The target is a IIA subunit of a phosphotransferase system (PTS) sugar transporter from Lactobacillales. The site considered here is a largely helical surface, where leucines and alanines lie among polar residues, together with neighbouring loops and the acidic C-terminal tail. The binder is an antibody Fv, and each chain is numbered sequentially rather than by an antibody scheme.

Target sequence: MEILITSHGGLCTGILESYEMLAGQPVGITALPLNQTDTGEYQQRLSQIMETKHEDGLLILCDIVAGTPYNESFKGFLRYPDDIRVVSGLNLAMLLEAGLALNSVSNLEDLANLAQAAAIASVVQPDTNETEGEDTEIDF

Starting design: VH: EVQLVESGGGLIQPGGSLRLSCAASGLTSNWLYMSWVRQAPGKGLEWVSVLNFDGNTKYAGSVKGRFTISRDNSKNTLYLQMNSLRAEDTAVYYCARNTVLGAFAVWGQGTTVTVSS VL: DIQMTQSPSSLSASVGDRVTITCRASQSVRVGLNWYQQKPGKAPKLLIYAANILLSGVPSRFSGSGSGTDFTLTISSLQPEDFATYYCQQGNYLSGYTFGPGTKVDIK

In silico complex, binder last:
Amino acid sequence: MEILITSHGGLCTGILESYEMLAGQPVGITALPLNQTDTGEYQQRLSQIMETKHEDGLLILCDIVAGTPYNESFKGFLRYPDDIRVVSGLNLAMLLEAGLALNSVSNLEDLANLAQAAAIASVVQPDTNETEGEDTEIDF
Amino acid sequence: EVQLVESGGGLIQPGGSLRLSCAASGLTSNWLYMSWVRQAPGKGLEWVSVLNFDGNTKYAGSVKGRFTISRDNSKNTLYLQMNSLRAEDTAVYYCARNTVLGAFAVWGQGTTVTVSS
Amino acid sequence: DIQMTQSPSSLSASVGDRVTITCRASQSVRVGLNWYQQKPGKAPKLLIYAANILLSGVPSRFSGSGSGTDFTLTISSLQPEDFATYYCQQGNYLSGYTFGPGTKVDIK
């Protein structure tokens, strides 16, 4: 299985850099940014990635629902529904969890569900009651 | 394949100190979180402490102020410094690698700490 | 702290039986609940990740379900090698991790 991360502009490239900082070499992870001047080239490159990598399982993580990266990736899922999964809402936690689990999870659907779960779990606000204890220390 | 091996357990009197080590091997990437989890004889699992990717720490209330988790990246080793030991600290101590979702995916075999007079 | 309970605390069942173990959190953990199997004298083994994701090499007779506060581990057809203690565990870093008290499964 492999992971493709794709986004409007350099979001996916920046997330991959942060992944490398925390987790090391991004084995099995490729980034494909959509730039304003290369939509046709983007579509060709994405299609080539899906054609060459889908057979072993391809997880595609996109920035936002219904954008070009998501819509073009969804077309790949429709063509190869057993081989491609698409998850939106790309963030660093999503990539960390899925990337480090590439060899631990037995199938693509479970890897996609894991990525989604990690992304959702990472989005929190501080508990406003955190300081209502006795003397409190903030543990980060 | 990542492997974790704990050491440093033994018999200690109440009020004593002991340092546990967890040597990691097969690490080809950075770990994100490492934890200590303990199990008293005949009892359930209890999380003790976690160290995150930036060196921040959290502790269970039962050990806070007495135990200190740390690491030496040059040796790929996690430590647990245990001070002011009590009889209730008697347990098998496991180190474990945990994920972003907080699952303990890799465990060592454990080291036994016995606190008695 | 997020408190975890499990039910039952122990059970005995025959080979081939369907076994159900429940876990309840004192507050929502969304899908951040994991299940472990532990055999006597051994370290725990992660079975189920994020409520319902089965780890590679775990038999398909194991399954997990639930979200929020109520979770279930099911063994669809109990086998002799499934005698063990099963723990649920919530994985919220900010609150600190918490295990359930365990459910001992004995095979008749």
């Amino acid at each position: 299985m492999e992971i493709l991360i794709t986004s409007h502009g350099g979001l996916c490239t920046g997330i991959l850099e942060s992944y490398e900082m925390l987790a090391g070499q991004p084995v099995g992870i490729t980034a494909l940014p959509l730039n304003q001047t290369d939509t046709g080239e983007y579509q060709q490159r994405l299609s080539q990635i899906m054609e060459t990598k889908h057979e072993d399982g391809l997880l595609i993580l996109c920035d936002i629902v219904a954008g070009t990266p998501y819509n073009e990736s969804f077309k790949g899922f429709l063509r190869y529904p057993d081989d491609i999964r698409v998850v939106s809402g790309l963030n660093l936690a999503m990539l960390l969890e899925a990337g480090l689990a590439l060899n631990s999870v037995s199938n693509l659907e479970d890897l996609a569900n894991l990525a989604q779960a990690a992304a959702i779990a990472s989005v929190v606000q501080p508990d406003t009651n955190e300081t209502e204890g006795e003397d409190t220390e903030i543990d980060f | 394949e990542v492997q974790l091996v704990e050491s440093g357990g033994g018999l200690i009197q109440p009020g004593g100190s002991l340092r546990l080590s967890c040597a990691a091997s097969g690490l080809t990437s950075n770990w994100l979180y490492m934890s200590w989890v303990r199990q008293a004889p005949g009892k359930g699992l209890e999380w003790v402490s976690v160290l995150n990717f930036d060196g921040n720490t959290k502790y269970a209330g039962s050990v806070k102020g007495r135990f200190t988790i740390s690491r030496d990246n040059s040796k790929n080793t996690l430590y647990l410094q245990m001070n002011s030991l009590r009889a209730e600290d008697t347990a098998v101590y496991y180190c474990a690698r945990n994920t972003v979702l907080g699952a303990f995916a890799v465990w060592g075999q454990g080291t036994t700490v016995t606190v008695s007079s | 702290d997020i408190q975890m309970t499990q039910s039952p605390s122990s059970l005995s069942a025959s080979v081939g039986d369907r076994v159900t173990i429940t876990c309840r959190a004192s507050q929502s953990v969304r899908v951040g609940l994991n299940w472990y199997q532990q055999k006597p004298g051994k370290a725990p083994k992660l079975l189920i990740y994020a409520a319902n994701i089965l780890l590679s090499g775990v038999p398909s007779r194991f399954s997990g379900s639930g979200s929020g506060t109520d979770f279930t581990l099911t063994i669809s057809s109990l086998q002799p090698e499934d005698f063990a203690t099963y723990y649920c565990q919530q994985g919220n870093y900010l609150s600190g991790y918490t295990f359930g008290p365990g459910t001992k499964v004995d095979i008749k």

All structures and outcomes below come from computation, and no affinity has been measured. Binder residues are marked heavy or light, and all others belong to the target. Each variant is built on and compared with the working design, the best found up to that point.

## Variant 1: light 56 and 94

The first variant is light Ser56→Lys + light Leu94→Trp. The serine, in CDR-L2, rests against target Ser106, and the leucine, in CDR-L3, against target Val124. Predicted binding with this pair holds about level, and the starting design is retained.

Light Lys56 forms a backbone-to-backbone hydrogen bond with Ser104, while light Trp94 finds no stable partner. Heavy Asn30 loses its hydrogen bond to Leu22, and heavy Lys58 releases Asp139. The gain may offset the losses, or these contacts may individually matter little.

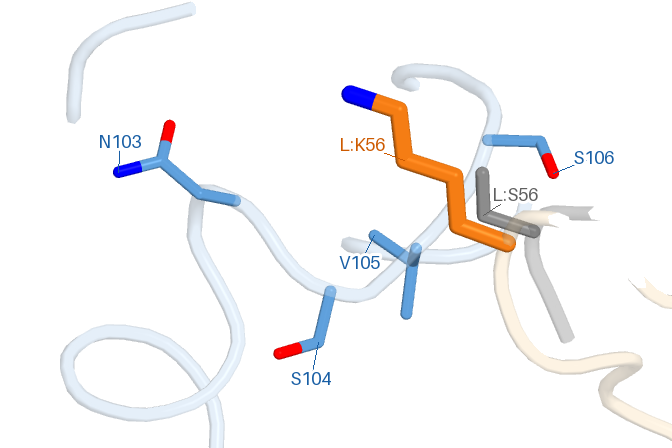
Light Ser56→Lys beside target residues Asn103 to Ser106, with the old side chain in gray, the new one in orange and the target's residues in blue. In every panel, a dashed line is a polar contact in that particular model; the text goes by what most predictions agree on, which may be fewer bonds.

## Variant 2: heavy 30, light 32 and 56

Next comes heavy Asn30→Arg + light Gly32→Met + light Ser56→Asn. Heavy Asn30, in CDR-H1, lies against Leu22 and Ala23 and hydrogen-bonds to the Leu22 backbone. Light Gly32, in CDR-L1, has no steady contact, and light Ser56 meets Ser106. The computed call is that binding is up, and this becomes the working design.

Heavy Arg30 keeps the packing without the hydrogen bond, and light Met32 reaches Ala121. Light Asn56 settles against Ser104 and Val105, hydrogen-bonding to the backbone of Asn103, Ser104 and Ser106 and to the Ser106 side chain. A short amide that both donates and accepts hydrogen bonds suits such a loop, although its contribution cannot be separated from the others.

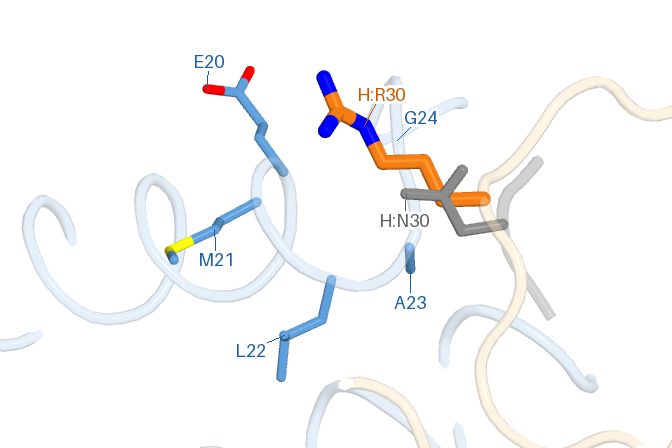
Heavy Asn30→Arg beside target residues Glu20 to Gly24.

## Variant 3: heavy 28, light 49 and 93

In heavy Thr28→Ser + light Tyr49→Asn + light Tyr93→Gly, the CDR-H1 threonine only grazes Ala23. Light Tyr49, a framework residue, hydrogen-bonds to Glu97 and lies against Leu114, while light Tyr93, in CDR-L3, contacts Phe140 and bonds to its backbone. This combination tends to worsen predicted binding and is set aside.

Heavy Ser28 stays marginal, light Asn49 scarcely reaches either partner, and light Gly93 has no lasting contact. Heavy Thr99 also loses its bond to Glu97, among other rearrangements. Removing the tyrosines is the likeliest cost, since each offers a broad ring and a hydroxyl together.

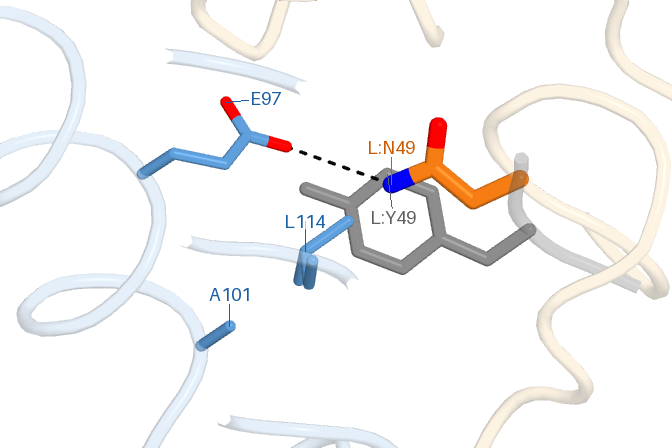
Light Tyr49→Asn with target Glu97, Ala101 and Leu114.

## Variant 4: heavy 58 and 97, light 93

This variant combines heavy Lys58→Ser + heavy Arg97→Leu + light Tyr93→Leu. The CDR-H2 lysine lies against Asp139, the CDR-H3 arginine brushes Leu100, and the tyrosine holds Phe140. Should the binder carry these mutations, its affinity is expected to fall, so they are not kept.

None of the new residues contacts the target consistently. A weaker grip on the tail is a plausible cause, as serine lacks lysine's reach and charge and leucine lacks tyrosine's hydroxyl. Removing the arginine may also contribute.

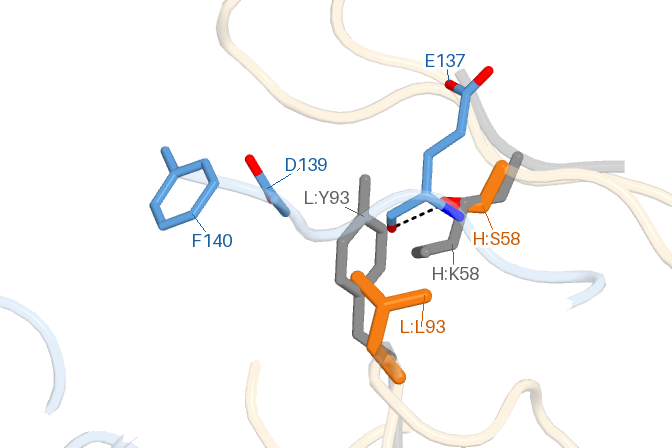
Heavy Lys58→Ser + light Tyr93→Leu near target Glu137, Asp139 and Phe140.

## Variant 5: heavy 58 and 99

The pair heavy Lys58→Ser + heavy Thr99→Asn alters the lysine beside Asp139 and a CDR-H3 threonine that hydrogen-bonds to Glu97. The variant is predicted to bind the target worse, and the working design stands.

The pose shifts, leaving heavy Ser58 against Ile138 and heavy Asn99 only loosely near Glu97. Heavy Arg30, Leu32 and Phe53 lose contact with Ala23, Leu100 and Leu22, respectively. Asparagine can donate a hydrogen bond, but its geometry apparently does not replace threonine's here. Either mutation could drive the shift.

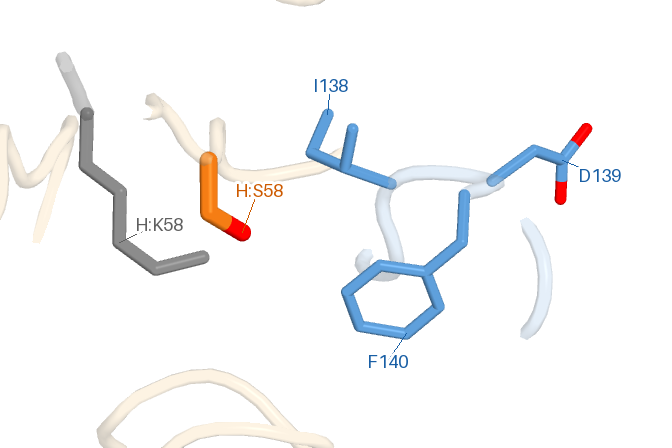
Heavy Lys58→Ser beside target Ile138, Asp139 and Phe140.

## Variant 6: heavy 32 and light 49

The mutations are heavy Leu32→Tyr + light Tyr49→Asp. The CDR-H1 leucine sits among Leu22, Leu96 and Leu100, and the tyrosine spans Glu97 and Leu114. Modelled binding with this pair worsens sharply, and both are discarded.

The complex cannot be placed reliably, so the new contacts are unknown. Aspartate would bring a negative charge toward Glu97, and tyrosine may fit poorly among the target's leucines. Either could be responsible.

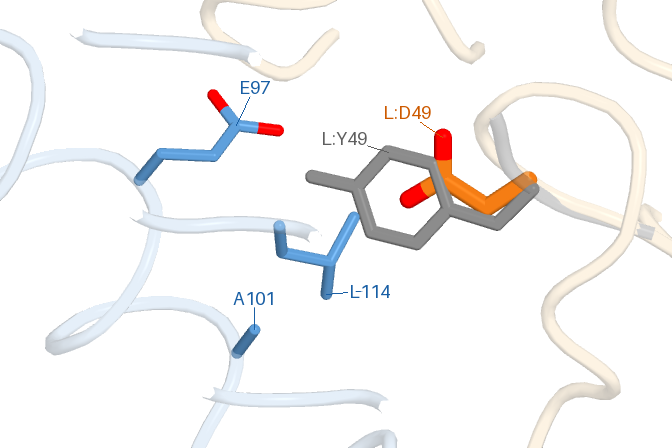
Light Tyr49→Asp, laid onto the earlier design's pose, with target Glu97, Ala101 and Leu114.

## Variant 7: heavy 29 and 101

In heavy Ser29→Trp + heavy Leu101→Gly, the CDR-H1 serine lightly touches Ala23 and Leu100. The CDR-H3 leucine lies against Glu97, Ala117 and Ala118, and its backbone hydrogen-bonds to Glu97. Here the prediction is that binding is far down, and the working design is unchanged.

Again no trustworthy pose emerges. Glycine would remove the side chain covering the alanines and could loosen the loop, while tryptophan may crowd the interface edge.

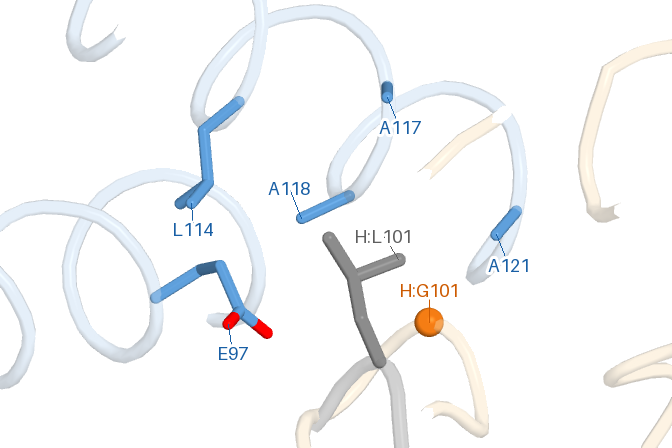
Heavy Leu101→Gly with target Glu97, Leu114, Ala117, Ala118 and Ala121.

## Variant 8: light 55

Consider light Leu55→Ile, at a CDR-L2 position that just reaches Ser104. It tends to leave predicted binding about where it was, and leucine is retained.

Isoleucine makes the same glancing contact. Similar size and hydrophobicity probably make the exchange easy to accommodate.

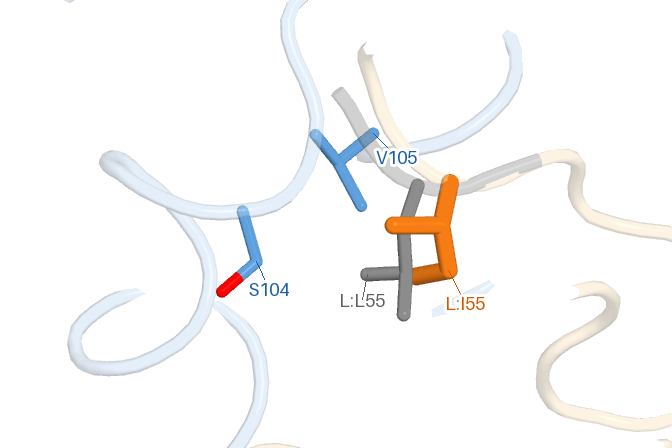
Light Leu55→Ile beside target Ser104 and Val105.

## Variant 9: heavy 32

The single mutation heavy Leu32→Arg replaces the side chain nestled among Leu22, Leu96 and Leu100. With this change, computed affinity falls, and it is not carried forward.

Arginine merely skims Leu22 and leaves the other leucines. Because the mutation stands alone, the loss can be assigned to this position. The likely reason is that a long, charged side chain cannot reproduce leucine's compact fit against a nonpolar patch.

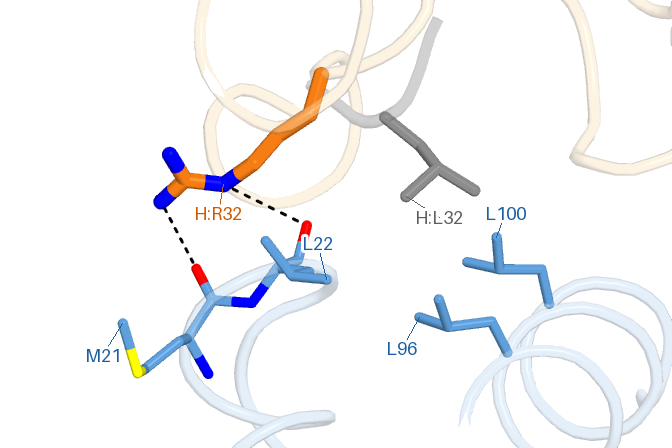
Heavy Leu32→Arg with target Met21, Leu22, Leu96 and Leu100.

## Variant 10: heavy 32 and light 54

The pair heavy Leu32→Lys + light Leu54→Ile changes that same heavy-chain leucine and a CDR-L2 residue that grazes Asp110. This variant is expected to bind less well, and the working design stays.

Light Ile54 remains peripheral, while heavy Lys32 has no steady partner. Heavy Thr28 and Trp31 pick up contacts with Leu100 and Leu96, but others are lost, including the bond from heavy Thr99 to Glu97. As with arginine, charge at the leucine patch is the probable problem.

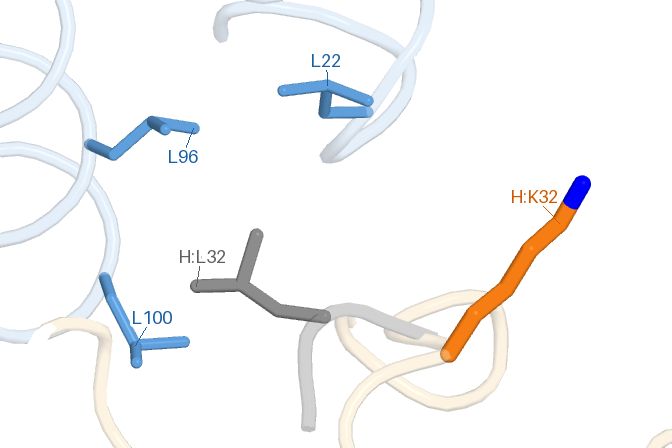
Heavy Leu32→Lys with target Leu22, Leu96 and Leu100.

## Variant 11: heavy 30 and 101, light 56

In heavy Arg30→Leu + heavy Leu101→Ile + light Asn56→Glu, the arginine covers Leu22 and Ala23, the leucine meets Glu97, Ala117 and Ala118, and the asparagine bonds along the loop around Ser104. Predicted binding with this set worsens, and none of it is adopted.

Heavy Leu30 keeps only Leu22. Heavy Ile101 loses Ala117 and the backbone bond to Glu97, perhaps because it branches closer to the main chain. Light Glu56 keeps the backbone bond to Ser104 and touches Ser106, but its carboxylate cannot donate hydrogen bonds as the amide does. The cost may be shared.

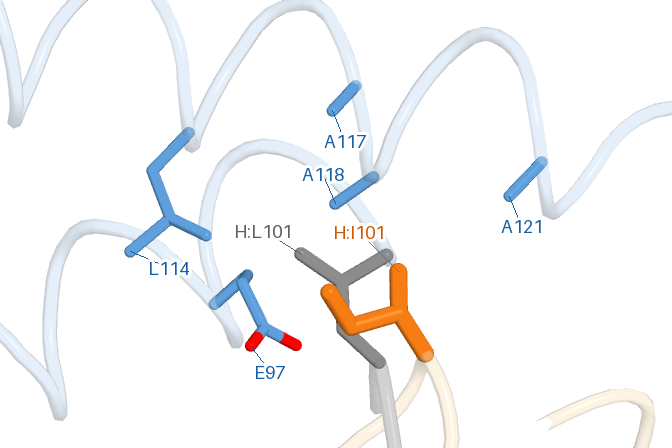
Heavy Leu101→Ile with target Glu97, Leu114, Ala117, Ala118 and Ala121.

## Variant 12: heavy 105

The mutation heavy Ala105→Leu enlarges a CDR-H3 residue with no consistent target contact. The calculation puts binding up, and the variant becomes the working design.

The leucine makes only faint contact with Leu100 and Ser104, which hardly explains the gain. It may fill space at the interface edge or steady the loop.

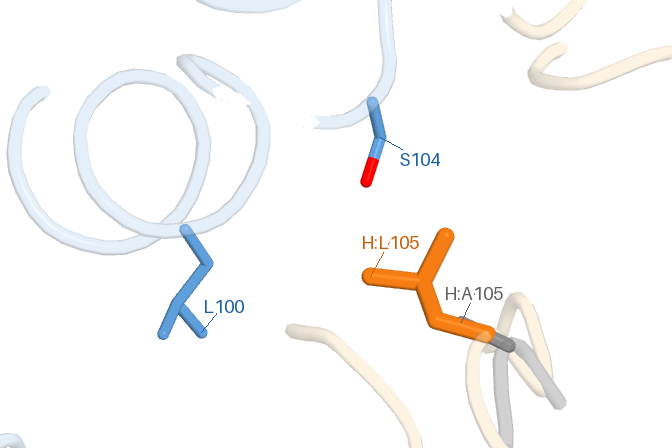
Heavy Ala105→Leu near target Leu100 and Ser104.

## Variant 13: heavy 98 and light 30

Consider heavy Asn98→Gly + light Arg30→Tyr. The CDR-H3 asparagine has no stable contact, and the CDR-L1 arginine hydrogen-bonds to the Ile120 backbone. The pair tends to improve predicted binding, and both mutations enter the working design.

Light Tyr30 gives up that bond and lies across Ala117, Ile120 and Ala121, a nonpolar helix face well suited to a ring. Heavy Gly98 brushes Leu100, and heavy Thr99 now rests against that leucine, possibly because glycine lets the loop settle closer. Neither mutation is tested alone.

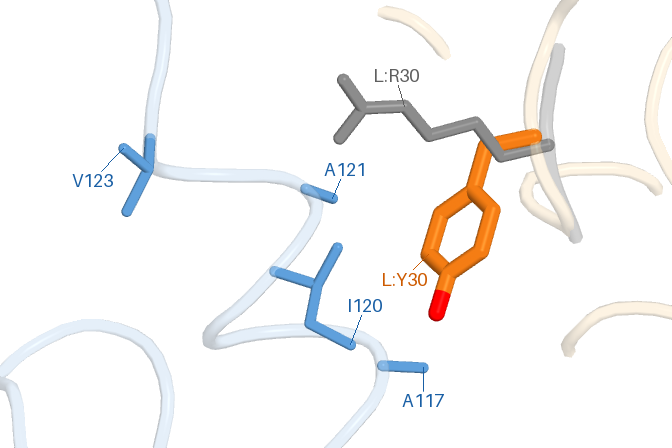
Light Arg30→Tyr with target Ala117, Ile120, Ala121 and Val123.

## Variant 14: heavy 56 and light 55

In heavy Asn56→Asp + light Leu55→Gln, the CDR-H2 asparagine contacts Phe140, and the leucine now rests firmly against Ser104. Should the binder carry both, its predicted affinity drops steeply, so neither is kept.

Heavy Asp56 loses the tail, and light Gln55 only grazes Ser104. Heavy Lys58 also releases Asp139 and Phe140, while small packing gains appear elsewhere. The new carboxylate may repel the acidic tail, although losing the nonpolar leucine could also matter.

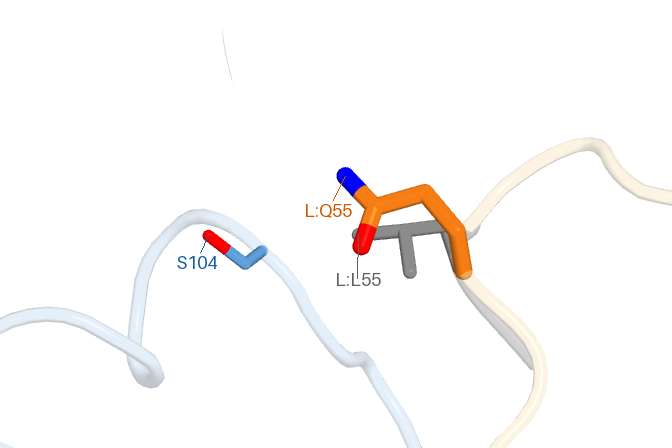
Light Leu55→Gln beside target Ser104.

## What the target favors

The best design is variant 13, which carries heavy Asn30→Arg + Asn98→Gly + Ala105→Leu and light Arg30→Tyr + Gly32→Met + Ser56→Asn. It is predicted to bind far better than the starting design, with a confidently modelled interface.

Final design: VH: EVQLVESGGGLIQPGGSLRLSCAASGLTSRWLYMSWVRQAPGKGLEWVSVLNFDGNTKYAGSVKGRFTISRDNSKNTLYLQMNSLRAEDTAVYYCARGTVLGAFLVWGQGTTVTVSS VL: DIQMTQSPSSLSASVGDRVTITCRASQSVYVMLNWYQQKPGKAPKLLIYAANILLNGVPSRFSGSGSGTDFTLTISSLQPEDFATYYCQQGNYLSGYTFGPGTKVDIK

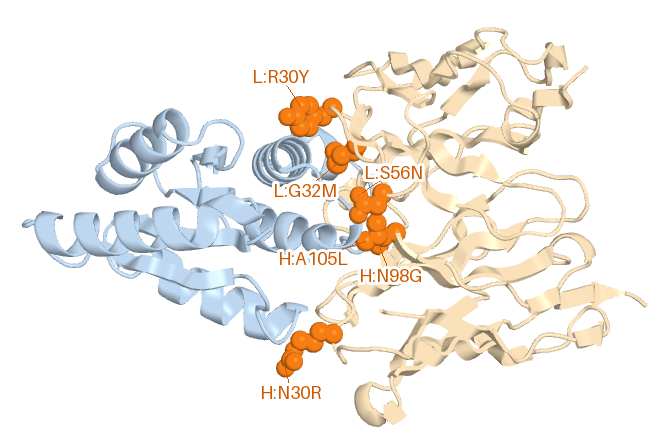
The whole final complex, with the target in pale blue, the binder in pale orange and side chains that differ from the start as orange spheres.

The predictions favor nonpolar cover for the target's helices: leucine at heavy 32 against Leu22, Leu96 and Leu100, leucine at heavy 101 over Ala117 and Ala118, and tyrosine and methionine at light 30 and 32 near Ala121. Leucine at heavy 105 also helps, with glycine at heavy 98 part of an improved pair.

They also favor well-placed polar partners. Glu97 takes hydrogen bonds from heavy Thr99, light Tyr49 and the CDR-H3 backbone. Light Asn56 matches the loop around Ser104, and heavy Arg30 bonds to the Met21 backbone in the final model. The tail is held by heavy Lys58 and Lys64 at Asp139, and by light Tyr93 and heavy Asn56 at Phe140.

The predictions argue against positive charge in the leucine patch, acidic residues facing Glu97 or the tail, and trimming heavy Leu101 or the contacting tyrosines. Only the preferences at heavy 32 and 105 rest on single mutations, and the others are inferred from combined changes and modelled contacts.